# Mutating a nanobody against an Acinetobacter pentapeptide repeat protein

Target, a pentapeptide repeat protein from Acinetobacter (possibly a single domain): MNIKEKSLTKYRIDLRNDVVNILGPNLELNECEIISNCETEAIAIAGIKMNGGVFEQNRSLVNFNFEKAHFNNVLFKGNYIGCDFGDWDLEERSSISNCDFSLALLDGCRFLRCDPNYIQFPKWPCFTIISPCEARQYVLSRNWPEKIGVILSIYTDTDPECVAVTGDASRIAKKNRITLLELRELLLKIPNILIVD

Starting nanobody (VHH): QVQLQESGGGLVQAGGSLRLSCAASERSPSTYSMGWFRQAPGREREFLAQIGWFFGDTYYAESVKDRTTISRDNAKNTVYLEMNNLNADDTGIYFCAASKRRRALKVEKYVYWGQGTQVTVSS

Backbone model:
């Protein structure tokens, strides 16, 4: 599906995985629903502005750069793995504000050059580290069970433009054979930790 | 600032294999995606492979995916490229590069570049 050069209000847009779907350039979506069944290779954002509405992934989206996109007041649903949101500040402009991830699962996702106070982060068992580079000294100075320290050292090894990193405690706990309760106790000690219930 | 240095280039027989290394001379954030490119004489720099930061996901150019492997050793700050069944069209300068993006399959998405290493495939 190729949609460009228009403004849509209260439309439902279904993206299929059997073609490359191109969104933009100059596409404005107001109170629209994007329902995506796509893997990363089937979506290309060439320039969108989305105000209100829903962005939903029915299939896990992996290593996707949400660039060339401005999201304001959007509800995100679905599973996002290694995805980046916000502004990269180079050749492409993008932004995210007033967006709600409370119904999404984010694993290893970064938020760049945006105000985390205007993001509703995912609920537990997701967790978020705000200003993660500032938490790195604590992460490195502490002993962690199994490979948890390695994972957190990666999450906190960021430039300052990364204002938040969100991870999936369920995956971490399962891989390290530790209970979610035990892992939550350890995570709560991290400076700038945010856990939403 | 990330400084990248390729090694392992040189003369290789057709049908042979290469193994290139890319060492970071200073610590780089483990959140950079690392890629390999090459430039044949008179041609533009071409994407070969990328390895992602956290999950180690790999992406390959379609033209080389069946004979190419990218890997990463974060403890050594080193990325490797192995390529088998070389032919004359594989002759060129091979570059290591780093990107702040998770998936970066084009030259302009890469911020730091090595100086390159020459690979020459003889018949």
């Amino acid at each position: 599906m190729n949609i460009k050069e228009k403004s849509l209000t209260k439309y439902r847009i279904d993206l299929r995985n059997d073609v490359v779907n191109i969104l933009g350039p100059n596409l404005e979506l107001n109170e629209c629903e994007i329902i995506s069944n796509c893997e990363t290779e089937a979506i290309a954002i060439a320039g969108i502005k989305m105000n209100g509405g829903v962005f939903e992934q029915n299939r896990s989206l992996v290593n996707f750069n949400f660039e060339k996109a401005h999201f304001n007041n959007v509800l995100f649903k679905g599973n996002y793995i290694g995805c980046d949101f916000g502004d990269w500040d180079l050749e492409e402009r993008s932004s995210i504000s007033n967006c709600d991830f409370s119904l999404a699962l984010l694993d290893g996702c970064r938020f760049l050059r945006c105000d985390p106070n205007y993001i509703q982060f995912p609920k537990w068992p997701c967790f978020t580290i705000i200003s993660p580079c500032e938490a790195r000294q604590y992460v490195l100075s502490r002993n962690w069970p199994e490979k948890i320290g390695v994972i957190l050292s990666i999450y906190t090894d960021t430039d300052p433009e990364c204002v938040a990193v969100t991870g999936d405690a369920s995956r971490i706990a399962k891989k390290n054979r530790i209970t979610l309760l035990e892992l939550r106790e350890l995570l709560l000690k991290i400076p700038n930790i945010l856990i939403v219930d | 600032q990330v400084q990248l240095q390729e090694s392992g280039g040189g003369l290789v027989q057709a049908g042979g294999s290469l193994r290139l290394s890319c060492a970071a001379s200073e610590r780089s954030p483990s959140t950079y995606s690392m890629g390999w490119f090459r430039q044949a004489p008179g041609r533009e720099r071409e994407f070969l492979a990328q390895i992602g930061w956290f999950f180690g996901d790999t992406y390959y150019a379609e033209s080389v995916k069946d004979r190419t492997t990218i890997s990463r050793d974060n403890a050594k700050n080193t990325v490797y490229l192995e390529m088998n069944n070389l032919n004359a069209d594989d002759t060129g300068i091979y570059f290591c590069a780093a990107s702040k993006r998770r998936r970066a399959l084009k030259v302009e998405k890469y911020v730091y570049w090595g100086q390159g290493t020459q690979v020459t495939v003889s018949s």

The site combined loops, strands and helices and was rich in acidic side chains. At the start, the binder's basic CDR3 reached target Glu41, Glu67, Asp84 and Asp159, CDR1 met Asp157, and CDR2 lay against Asn63 and a patch around Ile154. Residues are numbered sequentially along each chain, not by an antibody scheme.

All structures and effects were computed, by comparing predicted interfaces, and none was measured. Each variant was built on and compared with the template, the best design up to that point.

## 1. Arginine 27 to glutamate

This CDR1 mutation was predicted to be deleterious, and the template stayed. Arg27 had formed a salt bridge with target Asp157. Glu27 could not be placed reliably, so repulsion from that acidic loop is only a plausible explanation.

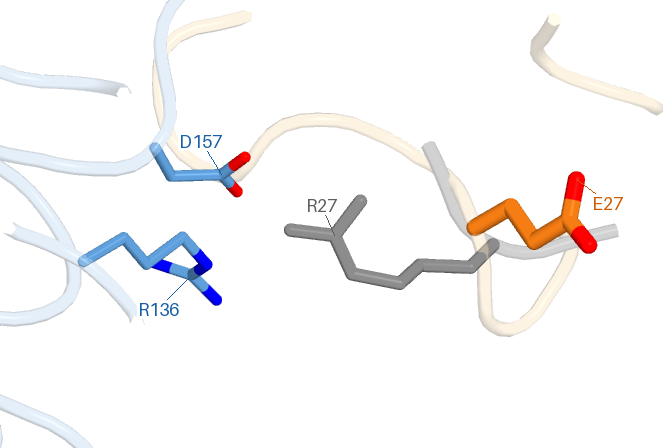
Arginine 27 to glutamate near target Arg136 and Asp157, with the old side chain gray, the new one orange and target residues blue. The close-ups each come from a single predicted structure, whose polar contacts are dashed; a bond that most other predictions lack is treated as absent in the text.

## 2. Phenylalanine 54 to methionine

This CDR2 mutation was predicted to be neutral and was not kept. Phe54 had rested against target Ile151, Ile154, Tyr155 and Arg171. Methionine retained only Ile154 and Tyr155, and binder Trp53 left target Arg110. A flexible hydrophobic side chain apparently served as well as the ring.

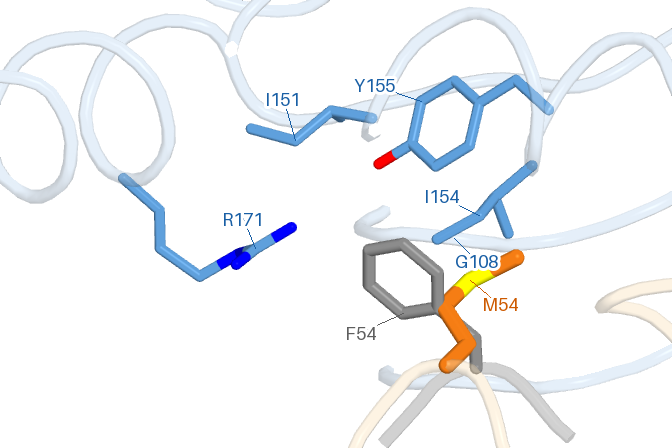
Phenylalanine 54 to methionine, with target Ile151, Ile154, Tyr155 and Arg171.

## 3. Arginine 101 to lysine

With this CDR3 mutation, the variant scored far above the template and replaced it. Arg101 had lain against target Asn65, Glu67 and Trp88, pairing its charge with Glu67. Lysine gave up Asn65 and Trp88 but bridged to both Glu67 and Glu92.

Nearby, binder Arg103 gained a backbone-to-backbone hydrogen bond with target Asn63 and lost its salt bridge to Glu41, while binder Arg102 stopped packing against target Arg110. The slimmer cation may have let the loop settle better.

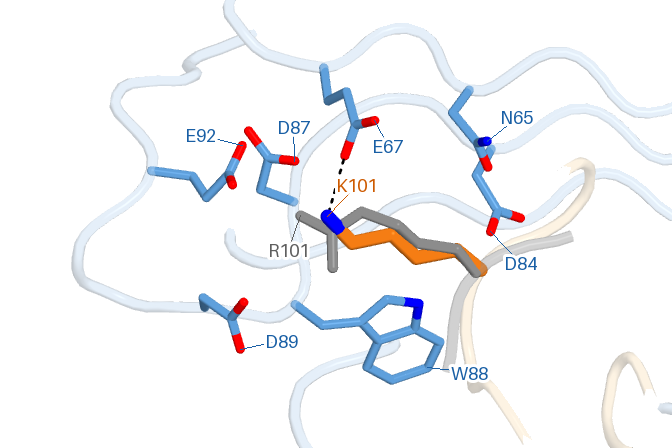
Arginine 101 to lysine, with target Asn65, Glu67, Trp88 and Glu92.

## 4. Tyrosine 32 to leucine and phenylalanine 55 to asparagine

The pair was predicted to be beneficial, and both mutations entered the template. In CDR1, Tyr32 had only grazed target Asp159, and leucine made no lasting contact. In CDR2, Phe55 had leaned on target Ile81, whereas asparagine just brushed Ile81 and Asn63.

The gains appeared elsewhere: binder Ser30 and Thr31 hydrogen-bonded to target Asp157, and binder Phe54 settled against target Gly82. Removing aromatic bulk may have helped these neighbors seat, but neither mutation could be credited alone.

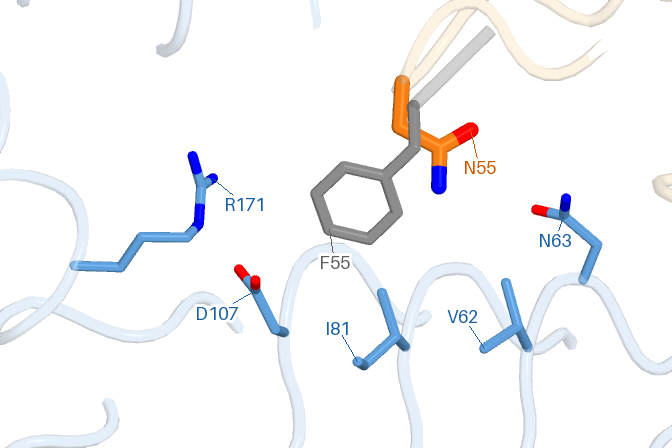
Phenylalanine 55 to asparagine, with target Asn63 and Ile81.

## 5. Aspartate 57 to tyrosine

This CDR2 variant was predicted to bind more weakly and was dropped. Asp57 had hydrogen-bonded to target Asn63, while tyrosine only skimmed Val62 and Asn63. Binder Asn55 picked up a hydrogen bond to Asn63, so the contacts did not fully explain the decline. The large ring may have fitted poorly.

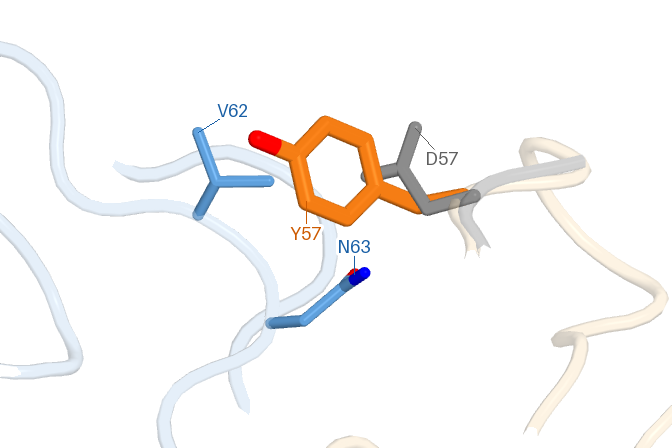
Aspartate 57 to tyrosine, with target Val62 and Asn63.

## 6. Glycine 52 to isoleucine and lysine 100 to arginine

Predicted to bind more tightly, this variant became the template. Gly52 in CDR2 had made no consistent contact, whereas isoleucine packed against target Asn63. Arg100 preserved the lysine's backbone hydrogen bonds to target Trp88 and Arg110, its packing on Trp88 and its salt bridge to Asp159, and added a bridge to Glu161. The broad guanidinium group probably suited these neighboring acids, although the two mutations were not separated.

Binder Thr31 also gained a backbone hydrogen bond to target Arg110, and binder Asn55 bonded to target Asn63. Binder Trp53 and Phe54 lost some packing.

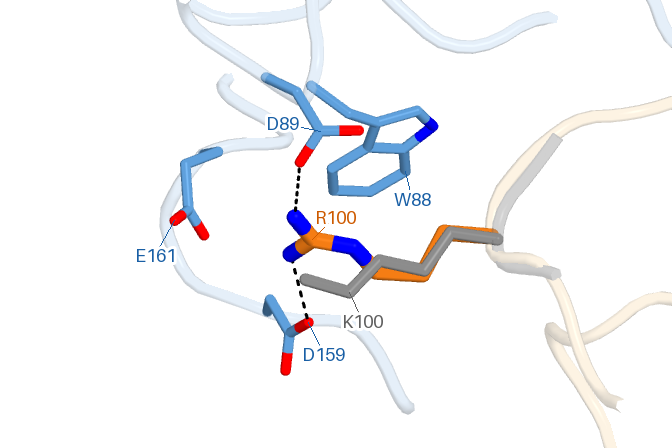
Lysine 100 to arginine, with target Trp88, Asp159 and Glu161.

## 7. Serine 28 to isoleucine and tyrosine 59 to tryptophan

This variant scored below the template and was set aside. Ser28 had lightly touched target Asp157, and isoleucine found no steady partner. Tryptophan exchanged the hydrogen bond between Tyr59 and target Asn63 for packing against Thr40 and Glu41.

Binder Arg27 also lost its salt bridge, by then with target Asp159, and approached the like charge of Arg136. Either polar loss could have outweighed the new packing.

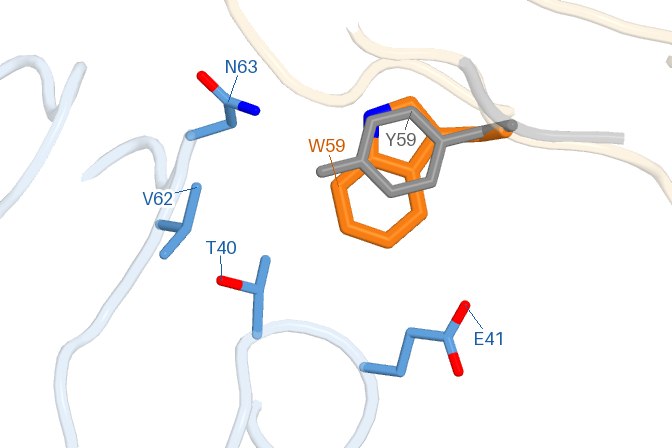
Tyrosine 59 to tryptophan, with target Thr40, Glu41 and Asn63.

## 8. Phenylalanine 54 to glycine and arginine 102 to tyrosine

These mutations were predicted to be strongly deleterious and were discarded. Glycine lost the contact between Phe54 and target Gly82, only grazing Ile154. Arg102 had formed a salt bridge with target Asp84 and hydrogen bonds to Asn65 and the backbone of Gly82 and Gly108.

Tyrosine still packed there but kept only the Gly108 bond, and binder Thr31 lost its bond to target Arg110. Dismantling the arginine's polar network was a likely cost, though the glycine may have contributed.

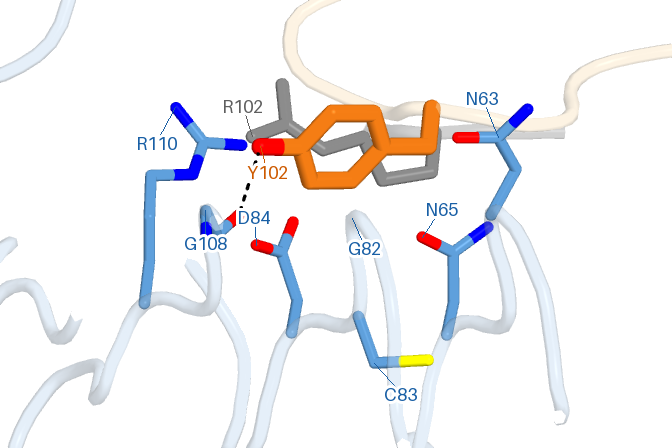
Arginine 102 to tyrosine, with target Asn65, Gly82, Asp84 and Gly108.

## 9. Isoleucine 52 to phenylalanine and lysine 101 to tyrosine

Predicted binding was much weaker, so the template stood. Phe52 failed to hold the isoleucine's contact with target Asn63. Tyr101 packed against target Asn65 and Trp88 and hydrogen-bonded to Asp87, but lacked the lysine's salt bridge to Glu67.

Binder Ser30, Thr31 and Asn55 also lost hydrogen bonds. The missing charge, the larger rings or both may have unsettled the interface.

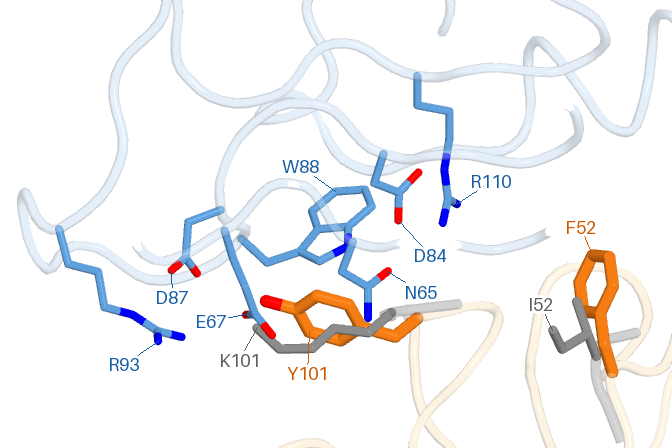
Lysine 101 to tyrosine and isoleucine 52 to phenylalanine, with target Asn65, Glu67, Asp87 and Trp88.

## 10. Arginine 100 to phenylalanine and lysine 109 to histidine

The variant scored far below the template and was not adopted. Phe100 retained packing and a backbone bond with target Trp88, but lost the bond to Arg110 and the salt bridges to Asp159 and Glu161. His109 made no stable contact, whereas lysine had paired with target Glu67 despite lying near Lys68. Both mutations removed positive charge facing acids, which probably explained the drop.

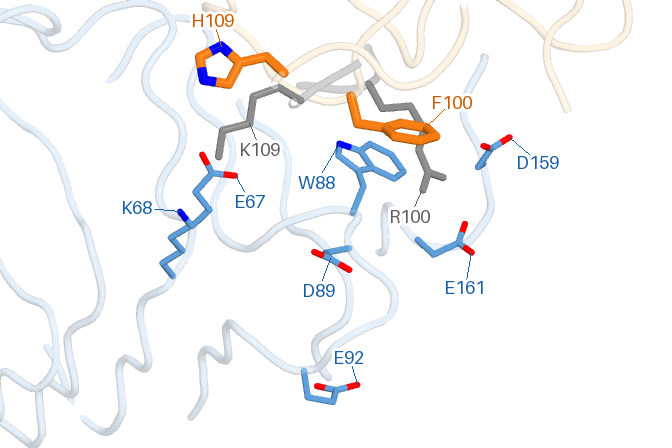
Arginine 100 to phenylalanine and lysine 109 to histidine, with target Glu67, Trp88, Asp159 and Glu161.

## 11. Threonine 31 to isoleucine and asparagine 55 to aspartate

Together these were predicted to be highly deleterious, and neither was kept. Thr31 had hydrogen-bonded to target Arg110 and the Asp157 backbone, and Asn55 to target Asn63. The variant's pose was too uncertain to assign new contacts. A hydrophobic group beside Asp157 or an added charge at binder position 55 might have been unfavorable.

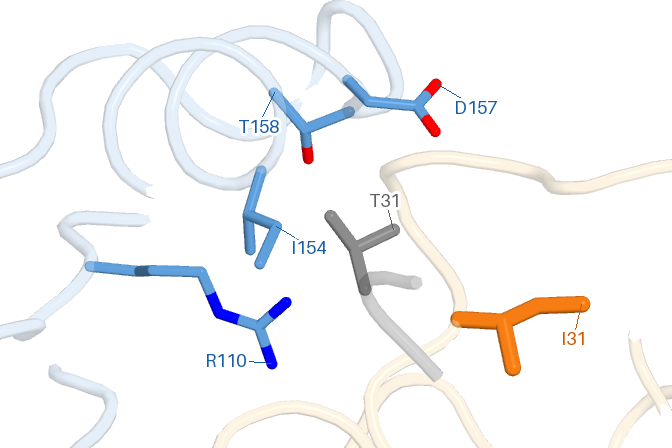
Threonine 31 to isoleucine, with the variant laid onto the earlier design's pose beside target Arg110 and Asp157.

## 12. Isoleucine 52 to leucine and arginine 102 to tyrosine

This combination was predicted to bind far more weakly and was dropped. Leucine preserved packing against target Asn63, while Tyr102 again lost the Asp84 salt bridge and the bonds to Asn65 and Gly82. In CDR1, binder Pro29 gained packing, but Arg27, Ser30 and Thr31 lost polar contacts. With a conservative partner mutation this time, the tyrosine was the likelier cause.

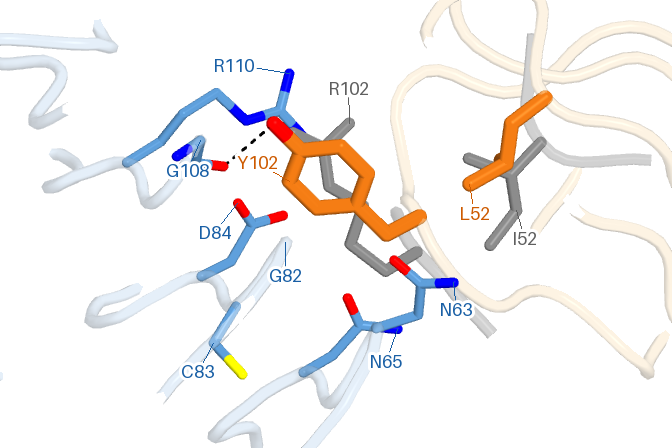
Arginine 102 to tyrosine and isoleucine 52 to leucine, with target Asn63, Asn65, Gly82 and Asp84.

## 13. Threonine 31 to aspartate and asparagine 55 to leucine

The predicted effect was neutral, leaving the template unchanged. Asp31 kept the backbone bond to target Arg110 and hydrogen-bonded to Thr158 instead of Asp157, though it sat near the like charge of Asp159. Leu55 lost the bond to target Asn63 and merely brushed Ile81 and Arg171.

Binder Phe54 gained packing against target Gly108 and Tyr155. Gains and losses may have cancelled, and neither original side chain appeared indispensable.

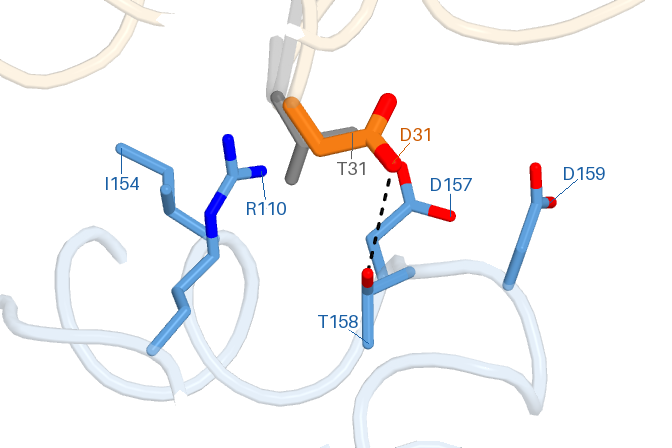
Threonine 31 to aspartate, with target Arg110, Asp157, Thr158 and Asp159.

## 14. Aspartate 57 to isoleucine

This variant scored about level with the template and was not carried forward. Like tyrosine earlier, isoleucine lost the hydrogen bond to target Asn63 and made only glancing contact with Val62 and Asn63. Binder Phe54 gained packing against target Gly108. The bond thus seemed dispensable, suggesting that tyrosine's size or shape had been the problem, although the templates differed.

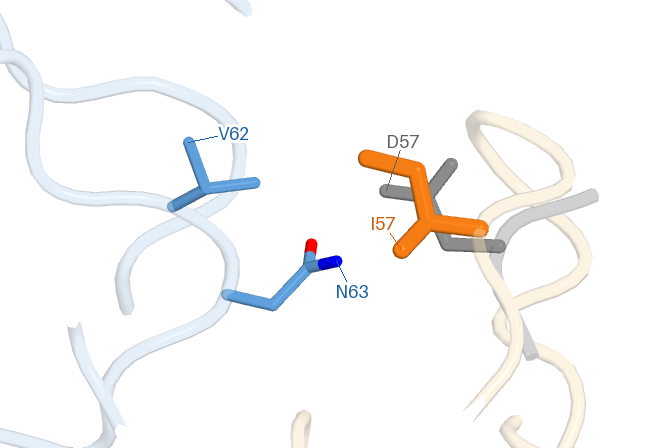
Aspartate 57 to isoleucine, with target Val62 and Asn63.

## 15. Serine 30 to valine and arginine 103 to threonine

The pair was predicted to be deleterious, and the template was retained. Valine replaced the serine's hydrogen bond to target Asp157 with packing. Thr103 kept the backbone bonds to target Asn63 and Asn65 and added a bond to the Asn63 backbone, but lost the arginine's packing against Glu41 and Asn63. Losing a hydroxyl or a long cation beside acidic residues could each have been responsible.

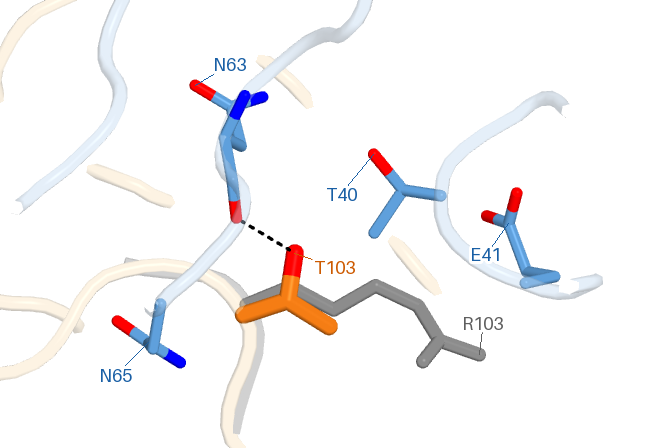
Arginine 103 to threonine, with target Glu41, Asn63 and Asn65.

## 16. Serine 30 to threonine and arginine 102 to glutamine

Much weaker binding was predicted, and the variant was discarded. Thr30 lost the serine's hydrogen bond to target Asp157. Gln102 kept the bonds to target Asn65 and Gly82, but lost Gly108 and offered Asp84 a hydrogen bond in place of a salt bridge.

Binder Arg100 also lost its bridge to target Glu161, and binder Thr31 its bond to target Arg110. Polarity without charge seemed insufficient at position 102, though that position was never mutated alone.

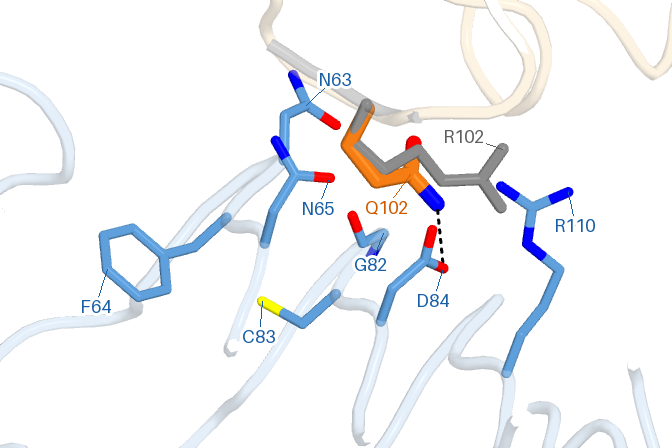
Arginine 102 to glutamine, with target Asn65, Gly82 and Asp84.

## The final design and what the target favored

Variant 6 was the best overall, scoring far above the start with a confidently predicted interface. It carried tyrosine 32 to leucine, glycine 52 to isoleucine, phenylalanine 55 to asparagine, lysine 100 to arginine and arginine 101 to lysine.

Final sequence: QVQLQESGGGLVQAGGSLRLSCAASERSPSTLSMGWFRQAPGREREFLAQIIWFNGDTYYAESVKDRTTISRDNAKNTVYLEMNNLNADDTGIYFCAASRKRRALKVEKYVYWGQGTQVTVSS

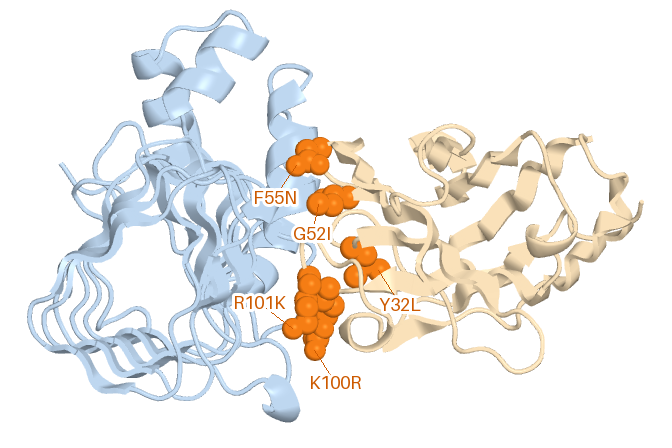
The whole final complex, with the target pale blue, the binder pale orange and side chains that differ from the start as orange spheres.

The predictions favored a cationic CDR3 matched to the target's acids: Arg100 for Asp159 and Glu161, Lys101 and Lys109 for Glu67, and Arg102 for Asp84 and the nearby backbone. Arg103 lay against target Glu41 and bonded through its backbone to Asn63 and Asn65. Lysine over arginine at 101 was the clearest gain from a single mutation.

In CDR1, they favored a positive charge at 27 and small polar residues at 30 and 31, facing the loop around target Asp157. In CDR2, they favored aliphatic packing at 52 and a hydrogen-bonding Tyr59 against target Asn63, with a hydrophobic residue at 54. Positions 55 and 57 tolerated some aliphatic replacements.

The predictions argued against an acid at 27, an aromatic ring at 57 and, above all, uncharged replacements at 100 to 102, although that last evidence came from paired mutations.